Scientist: The target is a DUF4439 domain-containing protein from Actinopolyspora: MSSAELSENGERALKRALGSEHAAVWLYGLAKAFAADSGVVSAVDEGISAHRDHRDRTRRVLRGAGSTPPPADPAYQPPESVTDQTSAVHALVAAEQDCSVGWLAVLERSENRRLSQLALDCLTGAATRATTLRLEIGEQPSFPAFPGRT

The starting minibinder is: MKLKKEEVLKRIEEIKEKFEKRSEKGIKKLTDEEKEFLEEVADEYLDDELAKKFKKKFQELVDKKEPPLVLAYIGVLLEIIEAR

Co-folded model of the target and the binder:
């Protein structure tokens, strides 16, 4: 296993990914109050657990590299007011898309195999959770054809 | 792999579109050729350990016969390649 050393660009990307994980933990907590259908409740519970794990692992990588992990903000803004299950799920899908962007950036800049594996796990997990959430509220599971293309 | 990045991306897009259309009609399987190509792409663009991890999870999703999740996974591969 190589050292925990990070490049400056890798460290910056990892801090941004941690920020997206902080936002996801907060938004899943908000969404939990609006989850009603059993499939949505299950997806929310699994997502809370996943994002707390990703947050904790990311903090450990940063501390292991001699970096100070940024703290969570007190609150986060969803893309629309969260007033029901559908708007809650939309907020979670947006949070997962933000996580995907962050972890792709980490993967691009990582020279550490363990960090690359973490980034891939988080990236693929974000994509599948977003898809599952859309399906649970009867929306088309299509993802953007490609980021920044449509 | 002998294809240029642009050709690889176009072929992945074609596989994604064709599979999505078939899945709308209830077909839940990638063809062997489609699957082999996507695995070859993973081997080409990811290091050995990353490729192994990607292919193992991809196979699990294919075996579960849930096309939306398989399509999401193909989308992730596409994003990774575009970024490189």
């Amino acid at each position: 296993m190589s050292s925990a050393e990070l490049s400056e660009n890798g460290e910056r990307a990892l801090k941004r990914a941690l920020g997206s994980e902080h936002a996801a933990v907060w938004l899943y907590g908000l969404a939990k109050a609006f989850a009603a259908d059993s499939g949505v409740v299950s997806a929310v519970d699994e997502g809370i657990s996943a994002h707390r794990d990703h947050r904790d692992r990311t903090r450990r990588v940063l501390r292991g590299a001699g970096s100070t992990p940024p703290p969570a903000d007190p609150a986060y803004q969803p893309p629309e007011s969260v007033t029901d299950q559908t708007s809650a799920v939309h907020a979670l899908v947006a949070a997962e898309q933000d996580c995907s962007v962050g972890w792709l950036a980490v993967l691009e800049r990582s020279e550490n195999r363990r960090l690359s594996q973490l980034a891939l796990d988080c990236l693929t997990g974000a994509a599948t959770r977003a898809t599952t959430l859309r399906l649970e509220i009867g929306e088309q599971p299509s993802f953007p054809a490609f980021p920044g293309r449509t | 792999m002998k294809l240029k990045k642009e050709e690889v991306l176009k072929r992945i897009e074609e596989i994604k579109e064709k599979f999505e259309k078939r899945s709308e009609k209830g077909i839940k399987k990638l063809t062997d050729e489609e699957k082999e190509f996507l695995e070859e792409v993973a081997d080409e663009y990811l290091d050995d350990e990353l490729a192994k991890k990607f292919k193992k999870k991809f196979q699990e999703l294919v075996d579960k016969k849930e096309p939306p999740l398989v399509l999401a996974y193909i989308g992730v591969l596409l994003e990774i390649i575009e970024a490189r």

Every structure and binding outcome here is computed rather than measured.

Does the mutant with binder changes Leu50 to Trp and Glu82 to Thr outperform the starting design?

Colleague: No, it is predicted to underperform badly. Originally, binder Leu50 rests against target Ser116, Gln117 and Leu120, and binder Glu82 against target Phe146. The mutant cannot be placed reliably on the target. Tryptophan may be too bulky for the leucine's spot, but either change could be responsible. The starting design remains the incumbent.

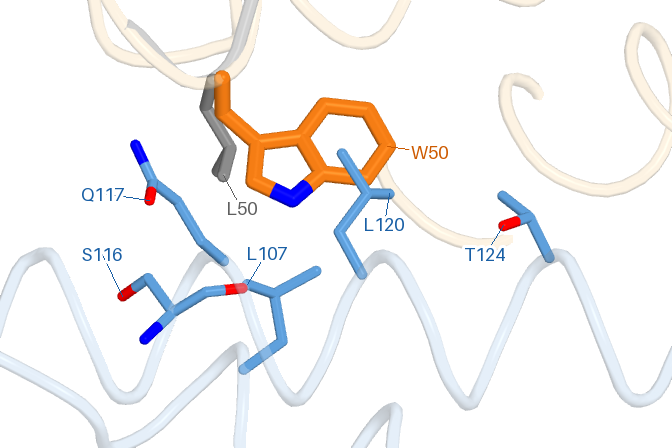
Binder Leu50 to Trp is overlaid on the earlier pose, with the old side chain gray, the new one orange and target residues, including Ser116, Gln117 and Leu120, blue. In every panel, a dashed line is a polar contact in that particular model; the description keeps to bonds found in a majority of the models.

Scientist: Would binder Glu82 to Arg help or hurt the interaction?

Colleague: It hurts in the prediction, so it is dropped. The glutamate, on binder helix 4, lies against Phe146 in a target loop, whereas arginine finds no lasting partner. Binder Ala72 also loses touch with target Phe143, though neither loss is necessarily the cause.

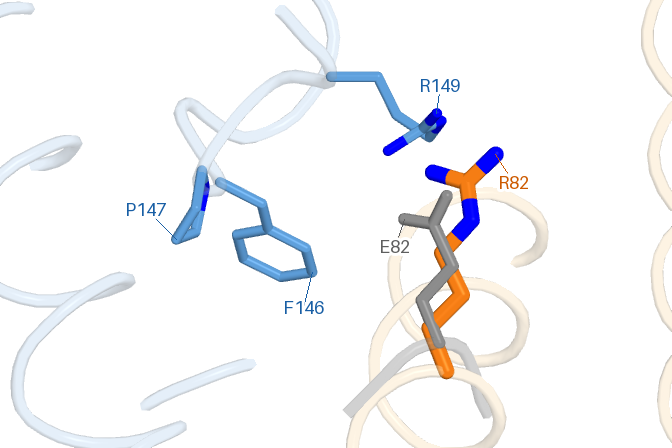
Binder Glu82 to Arg is shown with target Phe146, Pro147 and Arg149.

Scientist: Is Leu50 to Ile likely to make the binder stickier?

Colleague: No, likely far less sticky, so leucine stays. From binder helix 3, isoleucine still reaches target Ser116 and Gln117 but misses Leu120, and binder Lys53 loses its contact with target Gln117. Isoleucine is about as large and oily as leucine but branches nearer the backbone, which suggests that shape matters here.

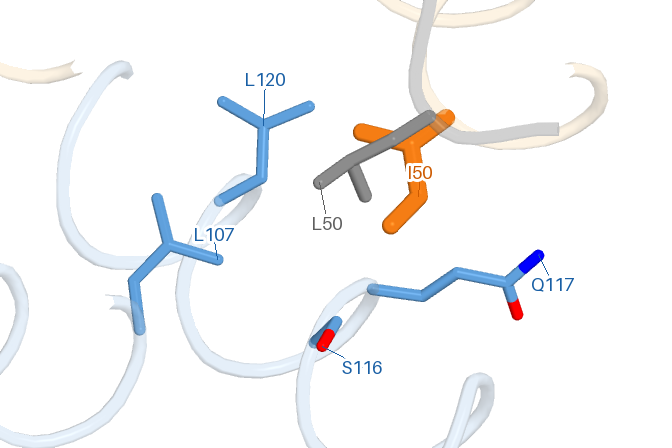
Binder Leu50 to Ile is shown with target Ser116, Gln117 and Leu120.

Scientist: Does the binder's Phe54 to Trp mutant outperform the incumbent?

Colleague: No, its predicted binding is weaker, and phenylalanine stays. Either ring meets target Leu120 from helix 3, while binder Ala72 again parts from target Phe143. The larger ring gains no new partner, but the contacts do not clearly explain the decline.

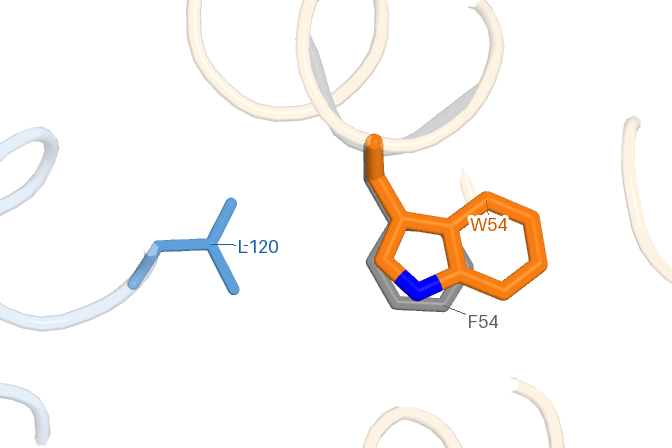
Binder Phe54 to Trp is shown with target Leu120.

Scientist: Would binder Glu13 to Leu together with Ala72 to Met help or hurt?

Colleague: The pair is expected to hurt, and is set aside. On binder helix 1, Glu13 grazes target Phe146, while leucine makes no steady contact. On helix 4, methionine keeps the alanine's contact with target Ala127 but trades Phe143 for Thr128. Binder Leu69 loses that same threonine, and binder Glu79 gains target Arg149. Methionine may be crowding its neighbour, although its effect is not isolated.

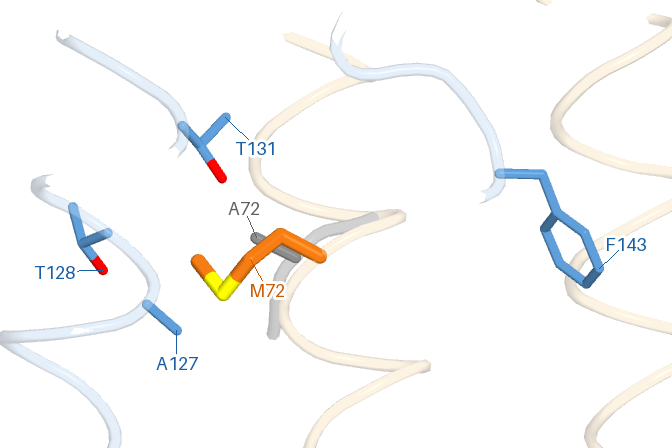
Binder Ala72 to Met is shown with target Ala127, Thr128, Thr131 and Phe143.

Scientist: Is Ala83 to Ser likely to make the binder stickier?

Colleague: Yes, likely stickier, and this mutant becomes the incumbent. Near the end of helix 4, serine sits against target Leu104 and Glu108 just as alanine does. It adds a hydroxyl with little bulk, which plausibly suits the glutamate. Binder Ala72 loses target Phe143 here too, so that loss alone is a poor explanation for the earlier setbacks.

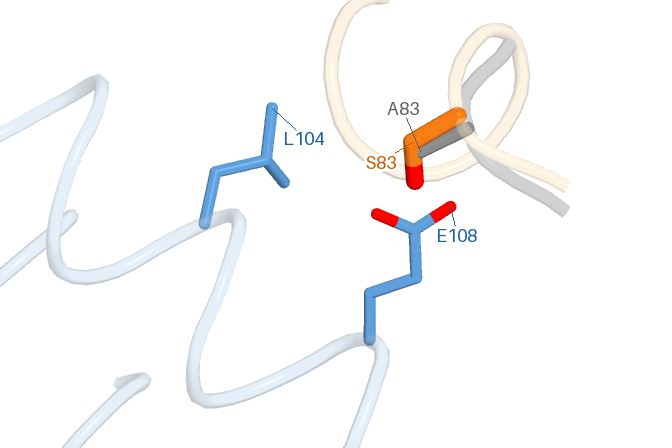
Binder Ala83 to Ser is shown with target Leu104 and Glu108.

Scientist: Does the binder's Glu20 to Asn mutant outperform this incumbent?

Colleague: No, they are predicted to perform alike, so the change is not kept. In the incumbent, Glu20 on helix 1 has no stable partner on the target. Asparagine only brushes target Phe143, while binder Ala72 slips away from target Ala127.

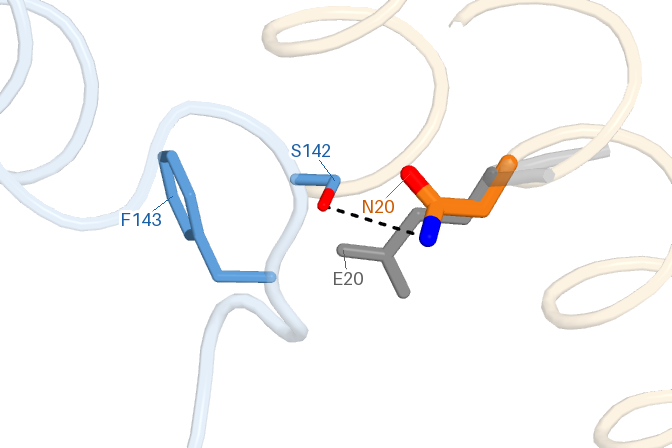
Binder Glu20 to Asn is shown with target Ser142 and Phe143.

Scientist: Would binder Leu69 to Pro with Ala72 to Lys help or hurt?

Colleague: They hurt predicted binding severely, and both are discarded. In the incumbent, binder Leu69 covers target Thr128 and Thr131, and binder Ala72 faces target Ala127. No dependable arrangement emerges for the mutant. Proline could distort helix 4, and lysine could force a long, charged chain into a tight space, but their effects cannot be separated.

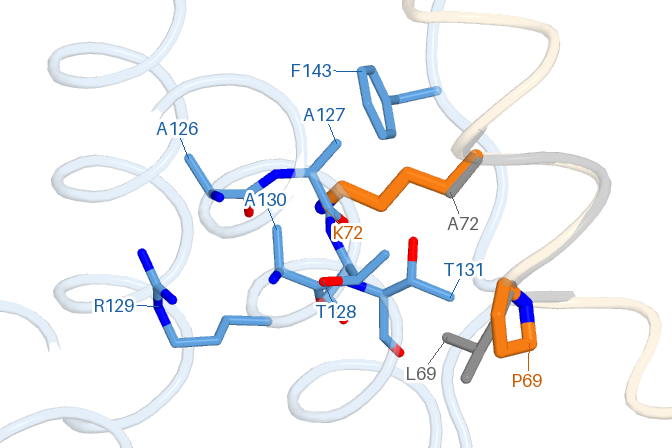
Binder Leu69 to Pro and Ala72 to Lys are overlaid on the earlier pose, with target Ala127, Thr128, Thr131 and Phe143.

Scientist: With Ser83 now in the binder, is Glu82 to Arg likely to make it stickier?

Colleague: No, likely less sticky again, so glutamate stays. This time the glutamate has no steady target contact, and arginine merely skims target Arg149. Elsewhere, binder Lys53 loses target Leu120, and binder Lys57 loses its salt bridge to target Asp121. A positive charge near the target's arginine may be unwelcome in both backgrounds, though that is an inference.

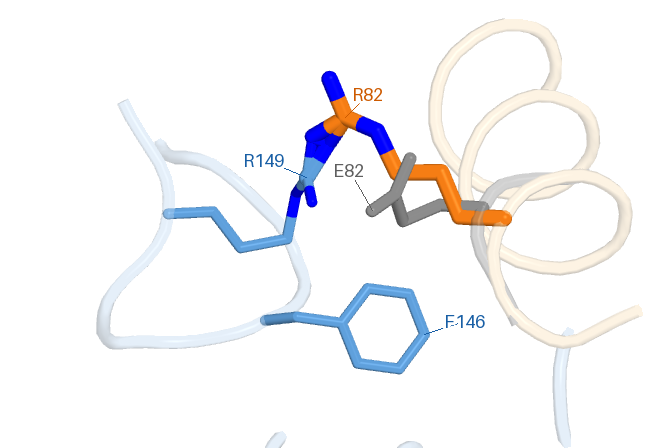
Binder Glu82 to Arg is shown with target Phe146 and Arg149.

Scientist: Does the mutant combining binder Leu69 to Glu and Ile80 to Val outperform the incumbent?

Colleague: No, it is predicted to fall far short, and the incumbent stands. Binder Leu69 normally meets target Thr128 and Thr131, while binder Ile80 nestles against target Leu107 and Leu123. The mutant's placement is too uncertain to read contacts from. Putting a charge at one nonpolar contact and shortening the other may loosen helix 4 toward both ends.

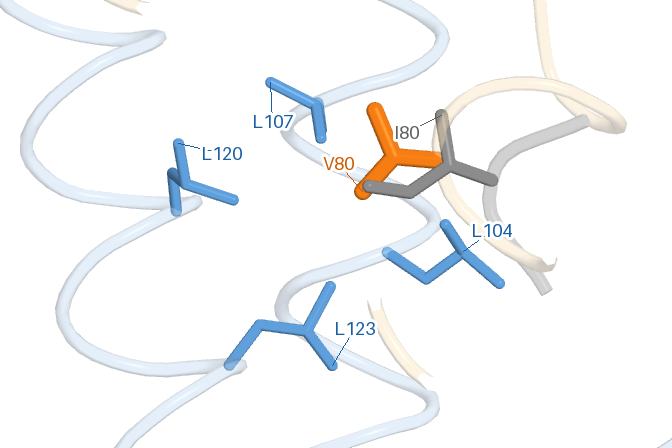
Binder Ile80 to Val is shown with target Leu104, Leu107, Leu120 and Leu123.

Scientist: Would binder Lys53 to Glu plus Lys57 to Ile help or hurt?

Colleague: They hurt greatly in the prediction, so neither is kept. Both lysines, on helix 3, form salt bridges with target Asp121, and binder Lys53 also lies along target Gln117 and Leu120. Glutamate retains only the leucine contact, and isoleucine just grazes target Thr124. Binder Phe54 also loses target Leu120, and binder Val76 loses target Thr124. Leaving the aspartate without a positive partner may unsettle the surrounding packing.

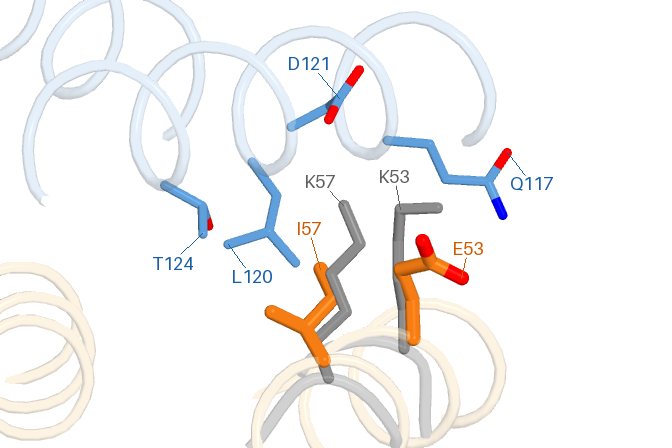
Binder Lys53 to Glu and Lys57 to Ile are shown with target Gln117, Leu120, Asp121 and Thr124.

Scientist: Are Lys53 to His, Ala72 to Gln, Glu79 to Ile and Ser83 to Trp together likely to make the binder stickier?

Colleague: No, likely much less sticky, and none carries forward. The mutant has no trustworthy bound arrangement, so only the old contacts offer clues. Histidine, usually neutral, replaces the lysine paired with target Asp121. Glutamine and tryptophan add bulk where small residues face target Ala127 and target Leu104 and Glu108, respectively. Isoleucine replaces a glutamate lightly touching target Leu104, Ala145 and Phe146. Any of these could contribute.

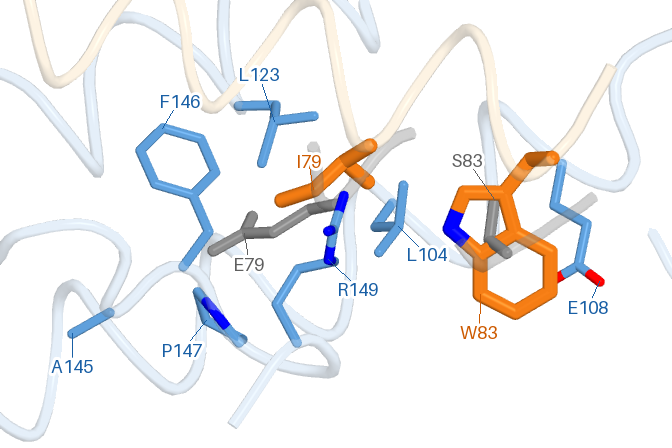
Binder Glu79 to Ile and Ser83 to Trp are shown with target Leu104, Glu108, Ala145 and Phe146.

Scientist: Does the mutant with binder Lys16 to Arg, Glu20 to Asn, Glu39 to Asn and Leu71 to Ser outperform the incumbent?

Colleague: Yes, it is predicted to bind better, and all four changes carry forward. On helix 1, binder Lys16 only brushes target Phe143, whereas arginine settles against target Phe146. Binder Asn20 now rests on target Phe143, where glutamate has no steady contact. Binder positions 39, on helix 2, and 71, on helix 4, have no lasting target contact before or after, and binder Lys57 loses its bridge to target Asp121. The flat ends of arginine and asparagine may suit those aromatic rings, but Glu20 to Asn alone makes little difference, so the credit belongs to the set.

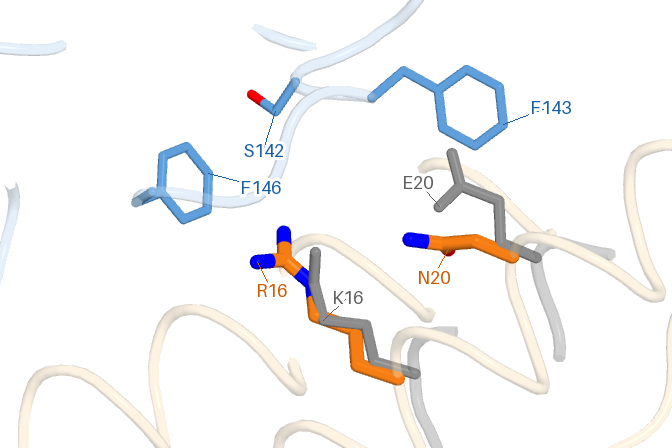
Binder Lys16 to Arg and Glu20 to Asn are shown with target Ser142, Phe143 and Phe146.

Scientist: Would binder Glu13 to Ser with Lys57 to Glu help or hurt?

Colleague: They help predicted binding, making this the new incumbent. Binder position 13 has no steady target contact either way, and by now neither does Lys57. The new glutamate sits near target Asp121, where like charges should repel, and binder Lys53 loses target Gln117. The contacts do not explain this gain.

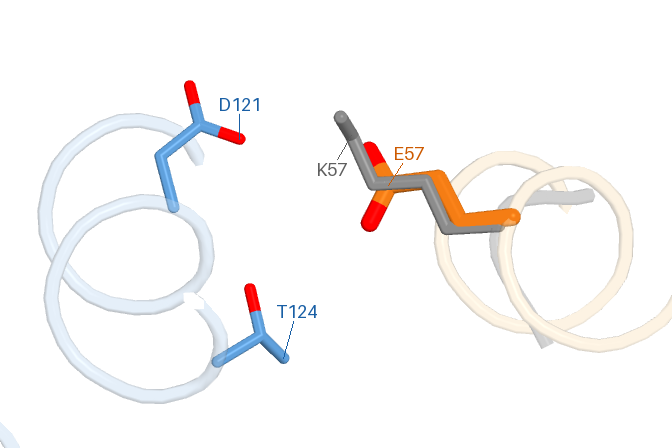
Binder Lys57 to Glu is shown with target Asp121 and Thr124.

Scientist: Is Glu79 to Arg likely to make the binder stickier?

Colleague: No, likely unchanged, so glutamate stays. From helix 4 it makes glancing contact with target Leu104, Leu123 and Pro147. Arginine forms a hydrogen bond to target Ser100 and leans on target Pro147. The cost of pinning down a long, flexible side chain may offset those gains.

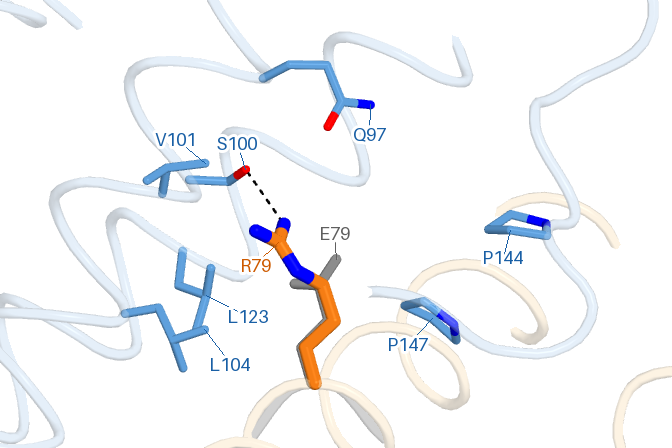
Binder Glu79 to Arg is shown with target Ser100, Leu104, Leu123 and Pro147.

Scientist: Does the mutant with binder Lys53 to Leu and Glu79 to Ala outperform the incumbent?

Colleague: No, it is predicted to underperform by a wide margin, and is dropped. Leucine preserves the contact with target Leu120 but cannot form the salt bridge to target Asp121. Alanine remains marginal, like the glutamate, skimming target Leu104 and Phe146. The missing bridge is the likelier cause, since every mutant replacing binder Lys53 fares badly, although none changes it alone.

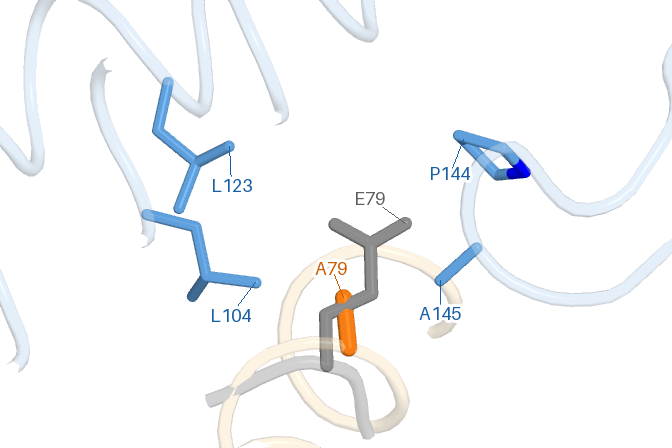
Binder Glu79 to Ala is shown with target Leu104, Leu123, Pro144 and Ala145.

Scientist: Would binder Glu49 to Ala help or hurt?

Colleague: Neither, really, according to the prediction, so the incumbent stays. The glutamate on helix 3 lightly touches target Arg113 and Gln117, while alanine sits against that arginine. Closer packing may simply make up for a weak charge attraction that is lost.

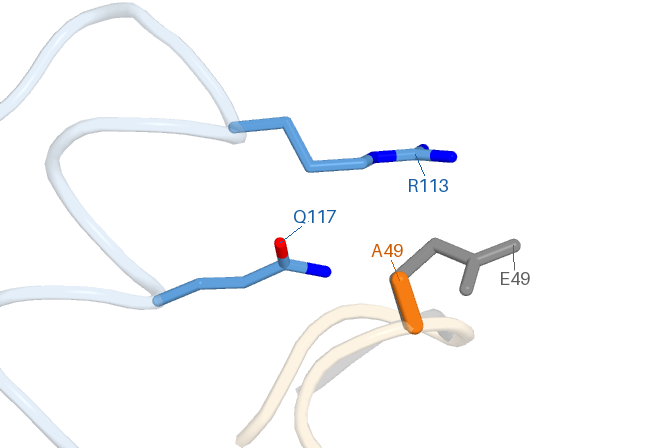
Binder Glu49 to Ala is shown with target Arg113 and Gln117.

Scientist: Which design comes out best overall?

Colleague: The binder carrying Glu13 to Ser, Lys16 to Arg, Glu20 to Asn, Glu39 to Asn, Lys57 to Glu, Leu71 to Ser and Ala83 to Ser. It is predicted to bind far better than the starting design, with a confidently modelled interface.

Its sequence is: MKLKKEEVLKRISEIREKFNKRSEKGIKKLTDEEKEFLNEVADEYLDDELAKKFKKEFQELVDKKEPPLVSAYIGVLLEIIESR

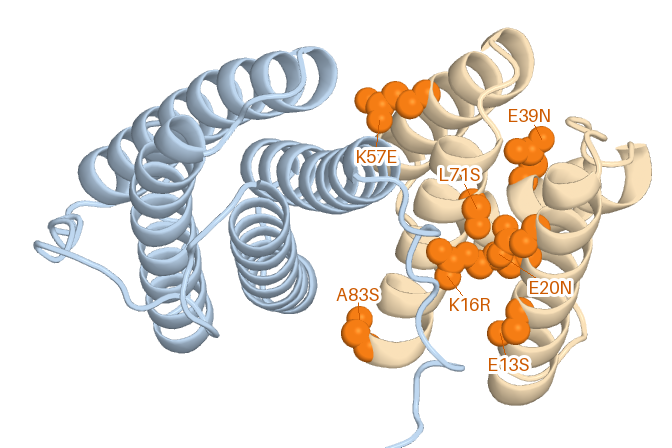
The final complex is shown with the target pale blue, the binder pale orange and side chains that differ from the start as orange spheres.

Scientist: What does this target want from a binder?

Colleague: The predictions favor well-fitted, largely nonpolar side chains against the target's helices. On binder helix 3, Leu50 and Phe54 meet target Leu120, as does binder Lys53, whose positive tip pairs with target Asp121. On binder helix 4, Pro68, Leu69, Tyr73, Val76 and Ile80 cover a strip including target Leu135, Thr131, Thr128, Thr124, Leu123 and Leu107.

Small residues are favored at binder position 72, facing target Ala127, and at 83, where serine hydrogen bonds to target Glu108 in the final model. Along the target's loop, that model places binder Arg16, Asn20 and Ser71 against target Phe143, binder Leu9 against target Phe146, and binder Leu78 against target Pro147.

In the binder, the predictions argue against isoleucine at 50, tryptophan at 54 and arginine at 82. Combined changes also caution, less directly, against replacing Lys53 or Leu69, shortening Ile80, or adding much bulk at 50, 72 or 83. Binder positions 49 and 79 tolerate alanine and arginine, respectively, but their closer contacts bring no predicted gain.